A binder at this site has to cover exposed aromatic and aliphatic side chains while accommodating the charged and polar groups around them, which are costly to bury without a partner. The target was ribosomal RNA large subunit methyltransferase H from Bdellovibrionales, and the starting design was a 68-residue helical minibinder. Every structure and binding effect described here was computed, not measured.

Target sequence: MKMVLYYLQTKQEPWVEEAARQLEKKIARFIPFEVIALKSKSHSRAAAAEKKLAEEKKLLEVLNDGDFVILFDEKGKLSKGSKEFAQQVQKALESGKQRVVFVIGGPYGFTDAIRKKSRVMLSLSPLTMNHFVAKVASLEQLYRAFTILKNIPYHND

Starting design: GKYEKLKEILKGAPPDSALAIALRAFFKYKDNTGASPEEKEEQNNKQMEQAAQLAVLAEIQDKKDRNQ

In silico complex, binder last:
């Protein structure tokens, strides 16, 4: 069983990359896990619709039929707390799929084709988040989920 | 200022929490951006807003978890 977080790459902030790397390492103690930046191929001056389709193409290239796909989408279901989110993660891990794959969408949202490949759509927050904050917040939620599933206090060690 | 509030939040956060990890990274890198003074000021303002938003989200999540 392997876990992956895909996100659509934009300009990177050094502090965000450092925070993400540290959280990735902490999650990797529980399960094989990678955070992977996807770079879509579109011109910087392309219209938003064209950029959204380029992002879709890149996502479709990396998603497989053996994946349990969870989308982080502001239109998704908002968990009541970390325990409920942990139950969603556990369900995905018990699904029999080869990978559990989380995707943070680009600034243009997801297409219907991507939504159709997902098993679950979740919201990280009732607030609209910029892309950098969403990356760190998703990793924090995943880390909390594993501390709950393993009966470890959040700030142990 | 806002930096002082974030420092107090970091001081009170569990050391290996995601919030503490993010805020330490923010303070490590906050002055390593941009080339011109104007670019540095704009980038610092954006990073400050990002760090503050993360702190607010962590507080919201903590409240949810206390009520669960």
């Amino acid at each position: 069983m392997k876990m992956v977080l895909y996100y659509l790459q934009t300009k990177q902030e050094p502090w965000v990359e450092e925070a993400a790397r540290q959280l990735e390492k902490k999650i990797a103690r529980f399960i094989p896990f990678e955070v992977i930046a996807l770079k879509s191929k579109s011109h910087s001056r392309a219209a938003a619709a064209e950029k959204k389709l380029a992002e879709e193409k890149k996502l479709l290239e990396v998603l497989n039929d053996g994946d349990f796909v969870i989308l982080f989408d502001e239109k998704g279901k908002l968990s009541k707390g970390s325990k409920e989110f942990a139950q969603q993660v556990q369900k995905a891990l018990e699904s029999g799929k080869q990978r559990v794959v989380f995707v943070i969408g680009g600034p243009y949202g997801f297409t219907d084709a991507i939504r159709k490949k997902s098993r679950v759509m979740l919201s990280l927050s009732p607030l609209t988040m910029n892309h950098f904050v969403a990356k760190v917040a998703s990793l924090e939620q995943l880390y909390r989920a594993f501390t709950i599933l393993k009966n470890i206090p959040y700030h142990n060690d | 200022g806002k930096y002082e509030k974030l420092k107090e939040i970091l001081k009170g956060a569990p050391p290996d929490s995601a919030l503490a990890i993010a805020l330490r990274a923010f303070f490590k890198y906050k002055d390593n951006t941009g080339a011109s003074p104007e670019e540095k000021e704009e980038q610092n303002n954006k990073q400050m807003e990002q760090a503050a938003q993360l702190a607010v989200l962590a507080e919201i999540q903590d409240k949810k978890d206390r009520n669960q």

## Candidate 1: Q61R

Predicted affinity was maintained after Q61R, with the starting design as reference. In the binder's third helix, Q61 had hydrogen-bonded to target S82 and Q141. Arginine traded those bonds for a salt bridge to target E140, but brought its positive charge close to target R144. Binder Q47 also lost its hydrogen bond to target E13. Gains and costs may have cancelled, and glutamine stayed.

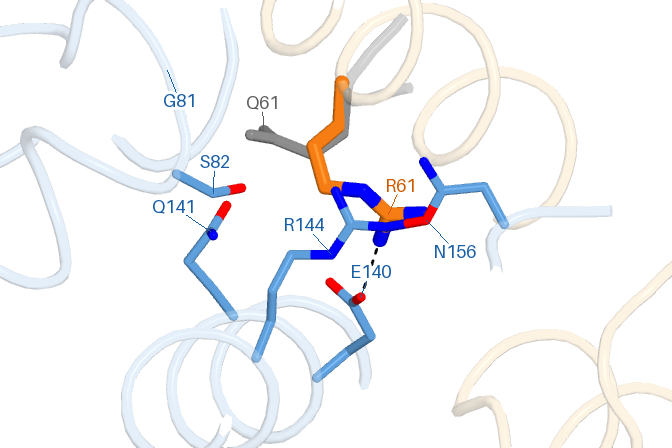
Q61R beside target S82, E140, Q141 and R144, with the old side chain gray, the new one orange and target residues blue. Throughout, dashed lines are the polar contacts of just the one model drawn; some don't hold up in repeat predictions, and the text doesn't count them.

## Candidate 2: Q50I

Grafting Q50I onto the starting design improved its predicted grip. In the third helix, glutamine had rested against target W15 and V133, whereas isoleucine met W15 and F132. A nonpolar side chain probably suited this aromatic patch better than an amide, even though binder Q53 lost a hydrogen bond to the target T128 backbone and binder K46 now lay near the like charge of target K11. This became the best design so far.

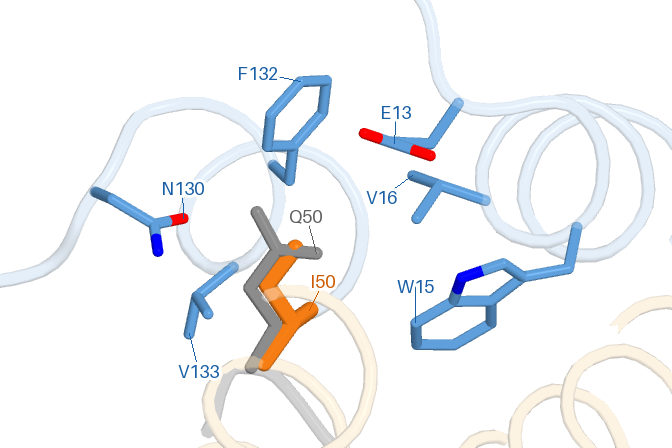
Q50I with target W15, F132 and V133.

## Candidate 3: Q53E

Q53E retained the predicted affinity of the best design so far. One turn along from binder I50, glutamate kept the glutamine's contact with target V133 and added a hydrogen bond to the target N130 backbone. The cost of partly burying a charge may have offset that bond. The mutation was not kept.

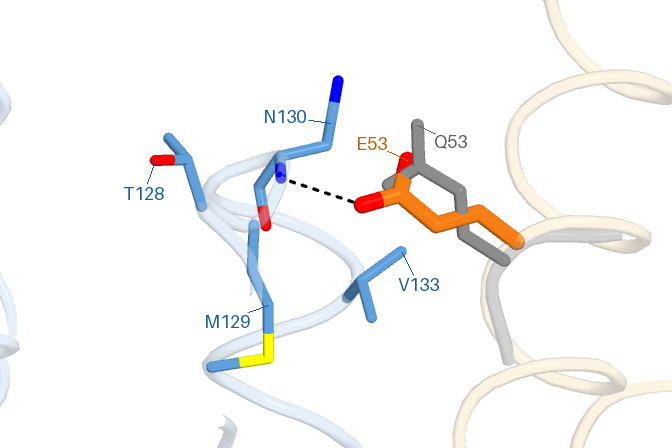
Q53E with target M129, N130 and V133.

## Candidate 4: A22L, K46L, K64A

Together, A22L, K46L and K64A were predicted to help binding greatly. In the second helix, A22 had only grazed target W15 and A19; leucine reached both, along with V16. In the third, K46L removed the charge near target K11 and laid a nonpolar side chain against target E13, W15 and F132. K64A gave up a hydrogen bond to the target S79 backbone and most of its contact with K80 and G81.

Around target W15, binder Q43 moved into contact as I50 and L54 drew away. Better burial of the aromatic patch is a plausible explanation, though no single mutation can take the credit. All three were carried forward in the new best design so far.

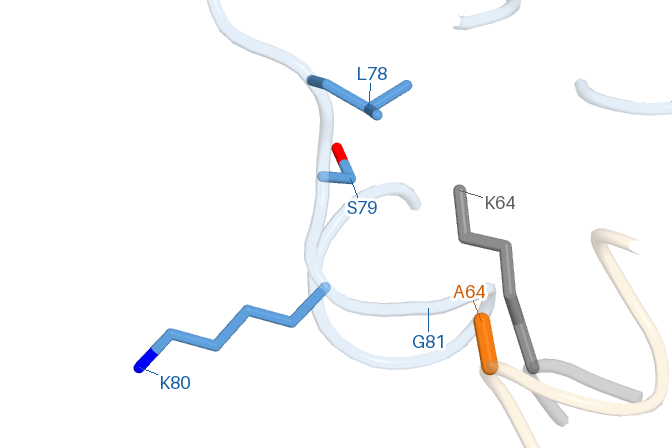
K64A with target S79, K80 and G81.

## Candidate 5: D16S, I21K, I60R

Predicted affinity fell sharply with D16S, I21K and I60R, and no reliable bound structure emerged. Binder D16, in a loop, had touched target H155; I21 had lain against target A19, Q22, L23 and K26; and I60 had covered target P126 and L127. Placing positive charges at nonpolar contacts, one of them beside target K26, may have been responsible. The set was dropped.

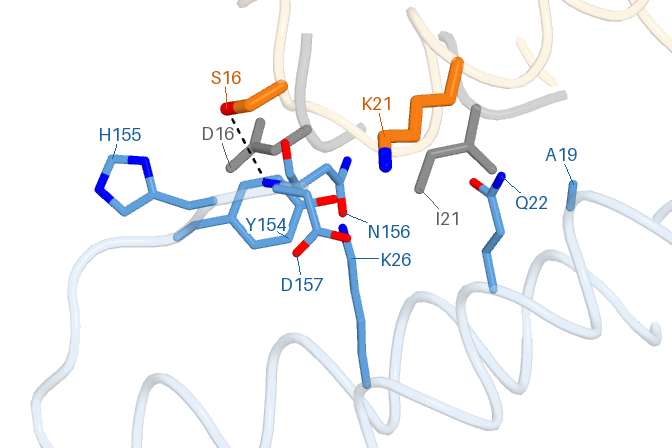
I21K and D16S with target A19, Q22, K26 and H155.

## Candidate 6: K63A

Adding K63A to the best design so far left its predicted grip unchanged. Neither lysine nor alanine at this third-helix position made lasting contact with the target, so there was apparently little to gain or lose. Lysine stayed.

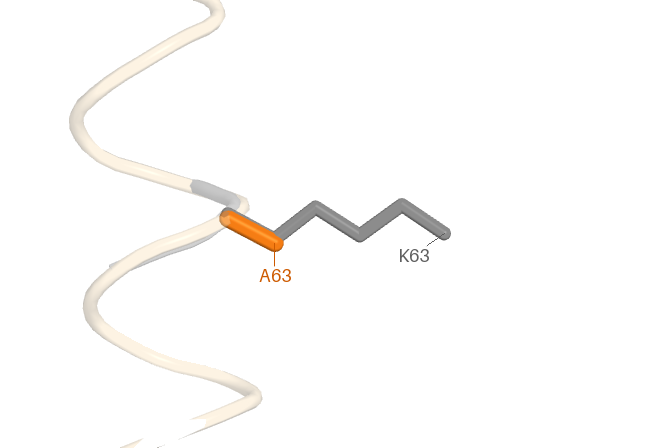
K63A, with no target residue near enough to be drawn.

## Candidate 7: L46Y

L46Y diminished predicted affinity relative to the best design so far. Leucine had touched target E13, W15 and F132, but tyrosine kept only E13. Its larger, rigid ring probably could not settle against the aromatic side chains as leucine had. Leucine was retained.

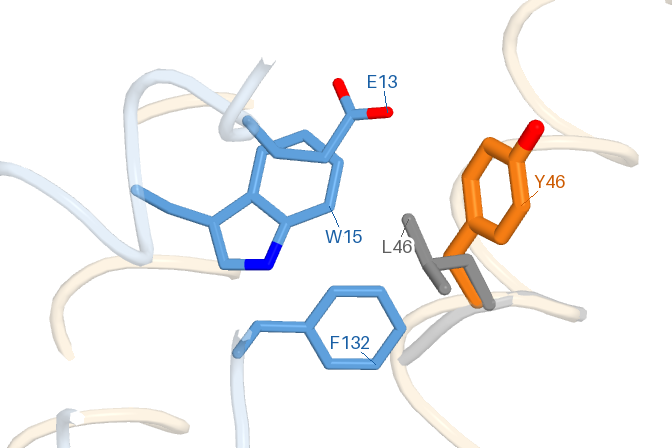
L46Y with target E13, W15 and F132.

## Candidate 8: L22Y, F26Y, D62S

L22Y, F26Y and D62S together were predicted to hurt binding badly. Binder Y22 kept target W15 and V16 but lost A19, Y26 met W15 as phenylalanine had, and position 62 had no lasting contact before or after. Nearby, binder L46 and Q47 lost their hold on target W15, and binder Y29 shifted from target P14 toward E18. The added bulk may have disturbed the fit around the tryptophan. None of these mutations was kept.

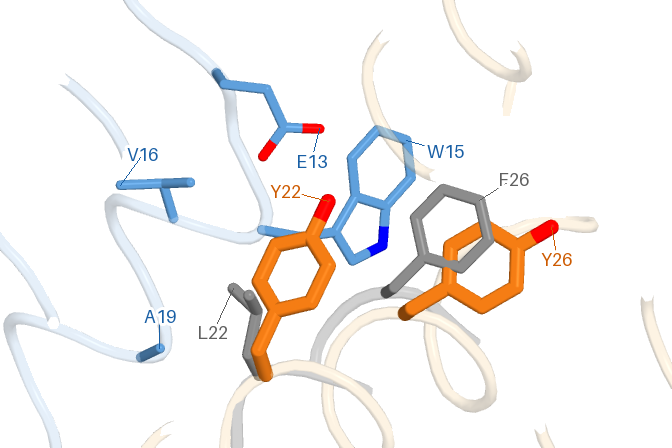
L22Y and F26Y with target W15, V16 and A19.

## Candidate 9: L22R, L57Y, A64L

With L22R, L57Y and A64L, predicted affinity dropped far below that of the best design so far, and the binder could not be placed reliably. Arginine brought charge to the position facing target W15, V16 and A19. Tyrosine enlarged the side chain against target S125 and M129, and leucine enlarged the one skirting target K80 and G81. Buried charge or crowding could have been the cause, and the set was discarded.

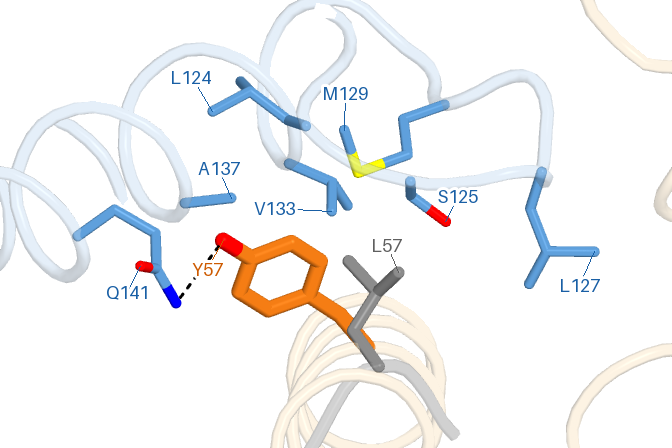
L57Y with target S125, L127, M129 and V133.

## Candidate 10: A18N, A25V, F26Q

Introducing A18N, A25V and F26Q greatly loosened the predicted grip, leaving the bound arrangement uncertain. All three lay in the second helix. Binder A18 had sat against target E140, hydrogen-bonding to it through the backbone, while A25 had touched target W15 and E18, and F26 had touched W15. Larger side chains may not have fitted where the alanines were, and glutamine removed an aromatic contact. These mutations were also set aside.

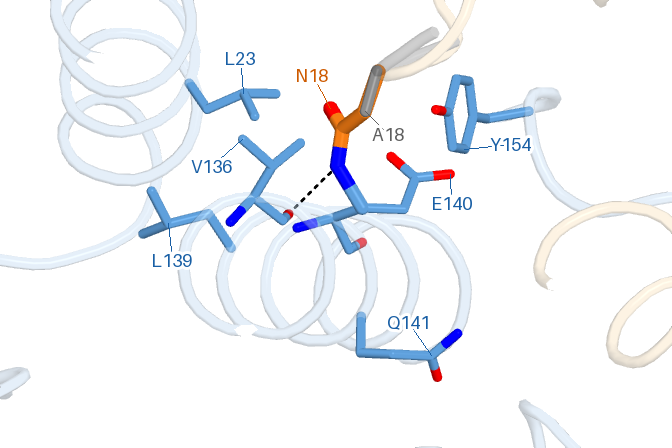
A18N with target L23, V136, E140 and Y154.

## Candidate 11: V56A

Predicted affinity held steady with V56A. Both valine and alanine at this third-helix position only brushed target L127, so the shorter side chain presumably gave up little. Valine stayed.

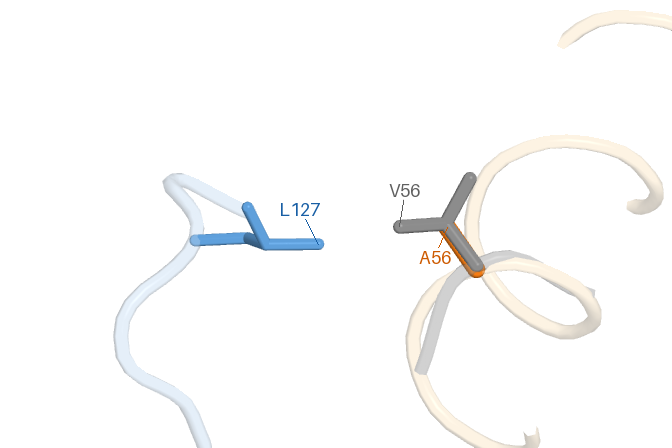
V56A beside target L127.

## Candidate 12: D62E

D62E appeared neutral for predicted binding. Binder D62 had formed a salt bridge with target R144 in the starting design, but had no persistent contact in the best design so far. The longer glutamate did not restore one and was not adopted.

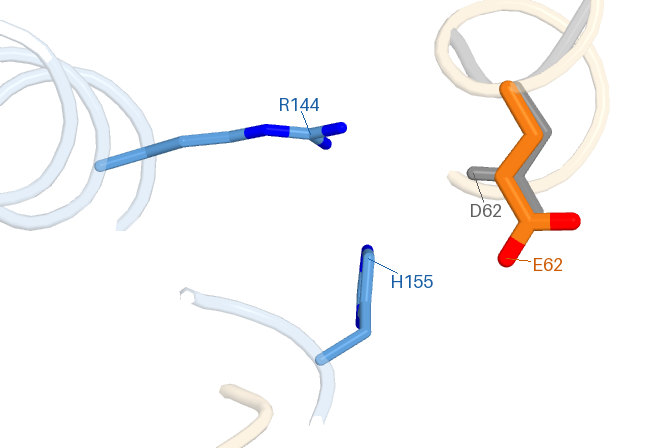
D62E with target R144 and H155.

## Candidate 13: D16E

Predicted affinity was maintained following D16E. The binder's loop residue exchanged its contact with target H155 for a salt bridge to target K26. Such pairs often yield little when they must compete with water, which may have been the case here. Aspartate stayed.

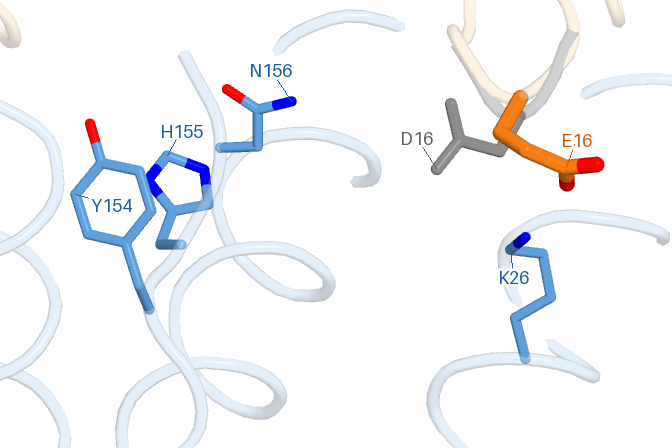
D16E with target K26 and H155.

## Candidate 14: Q47M

Grafting Q47M onto the best design so far made no real difference to its predicted grip. Methionine lost the glutamine's hydrogen bond to target W15 and only skimmed the ring. Binder L46 also slipped off W15, while binder E49 gained a hydrogen bond to target N130. The contacts did not clearly explain why these losses were tolerated. Glutamine was kept.

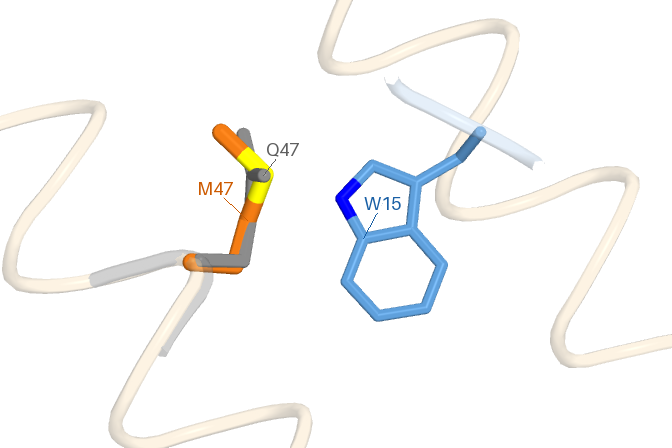
Q47M beside target W15.

## Candidate 15: L57E

L57E preserved predicted affinity. Leucine had lain against target S125 and M129; glutamate still touched M129 and hydrogen-bonded to S125. Binder Q53 switched its hydrogen bond from the backbone of target N130 to that of T128. Having a polar partner probably made the charge tolerable, but with no gain, leucine stayed.

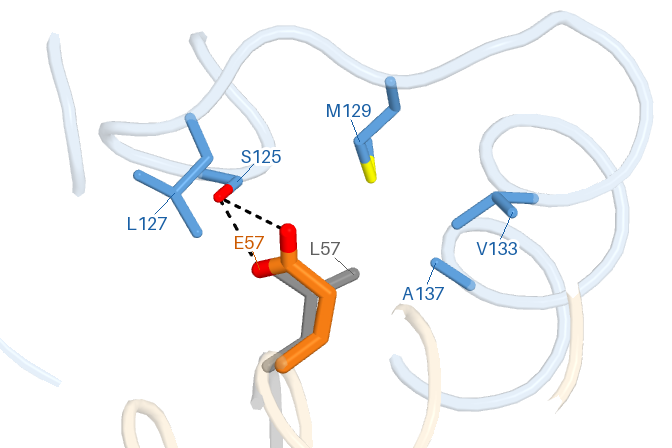
L57E with target S125, L127 and M129.

## Candidate 16: L22F, L54M, L57H

The combination of L22F, L54M and L57H was predicted to weaken binding severely. Binder F22 kept target W15 but exchanged V16 and A19 for V136. M54 kept target V136 and lost V133, while H57 kept target M129 and moved from S125 to A137. Binder A18 lost its backbone hydrogen bond to target E140, and binder Q43 and L46 left target W15. The helices may have seated less well, despite a renewed salt bridge from binder D62 to target R144. The set was not kept.

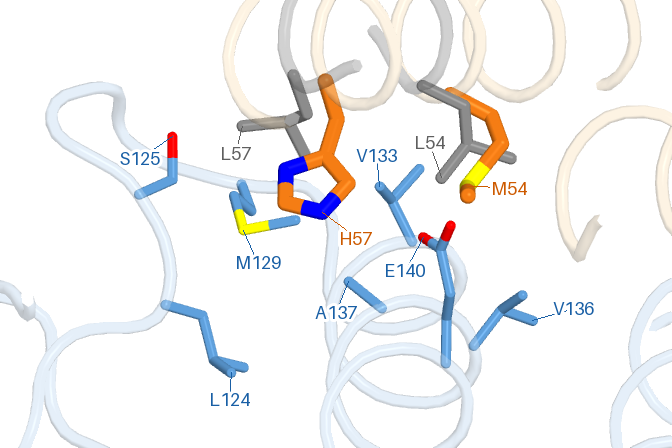
L57H and L54M with target S125, M129, V133, V136 and A137.

## The resulting design

The best design overall was candidate 4, carrying A22L, K46L, Q50I and K64A. Its interface was modelled with confidence, and its predicted binding was far better than that of the starting design.

Final design: GKYEKLKEILKGAPPDSALAILLRAFFKYKDNTGASPEEKEEQNNLQMEIAAQLAVLAEIQDKADRNQ

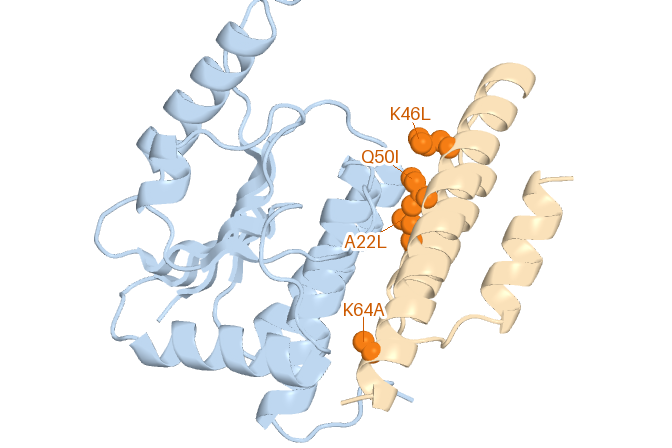
The whole final complex, with the target pale blue, the binder pale orange and side chains that differ from the start as orange spheres.

## What this target wants

The predictions favored nonpolar cover for target W15, F132 and V133, supplied by binder L22, L46 and I50, with F26 and Y29 also against the tryptophan. Single mutations supported isoleucine over glutamine at 50 and leucine over tyrosine at 46. Tyrosine, phenylalanine and arginine at 22 all appeared in much poorer candidates, though always alongside other mutations. With the same caveat, the predictions favored keeping A18 and A25 small, and I21, L54 and I60 aliphatic.

At the polar end, binder Q61 and D65 hydrogen-bonded to target S82, and D65 paired with target R144. Binder positions 16, 47, 53, 56, 57, 61, 62 and 63 each tolerated a substitution, but new salt bridges or hydrogen bonds there brought no predicted gain. Overall, the predictions favored medium-sized aliphatic side chains at the aromatic patch, without added bulk or charge where the helices already fitted closely.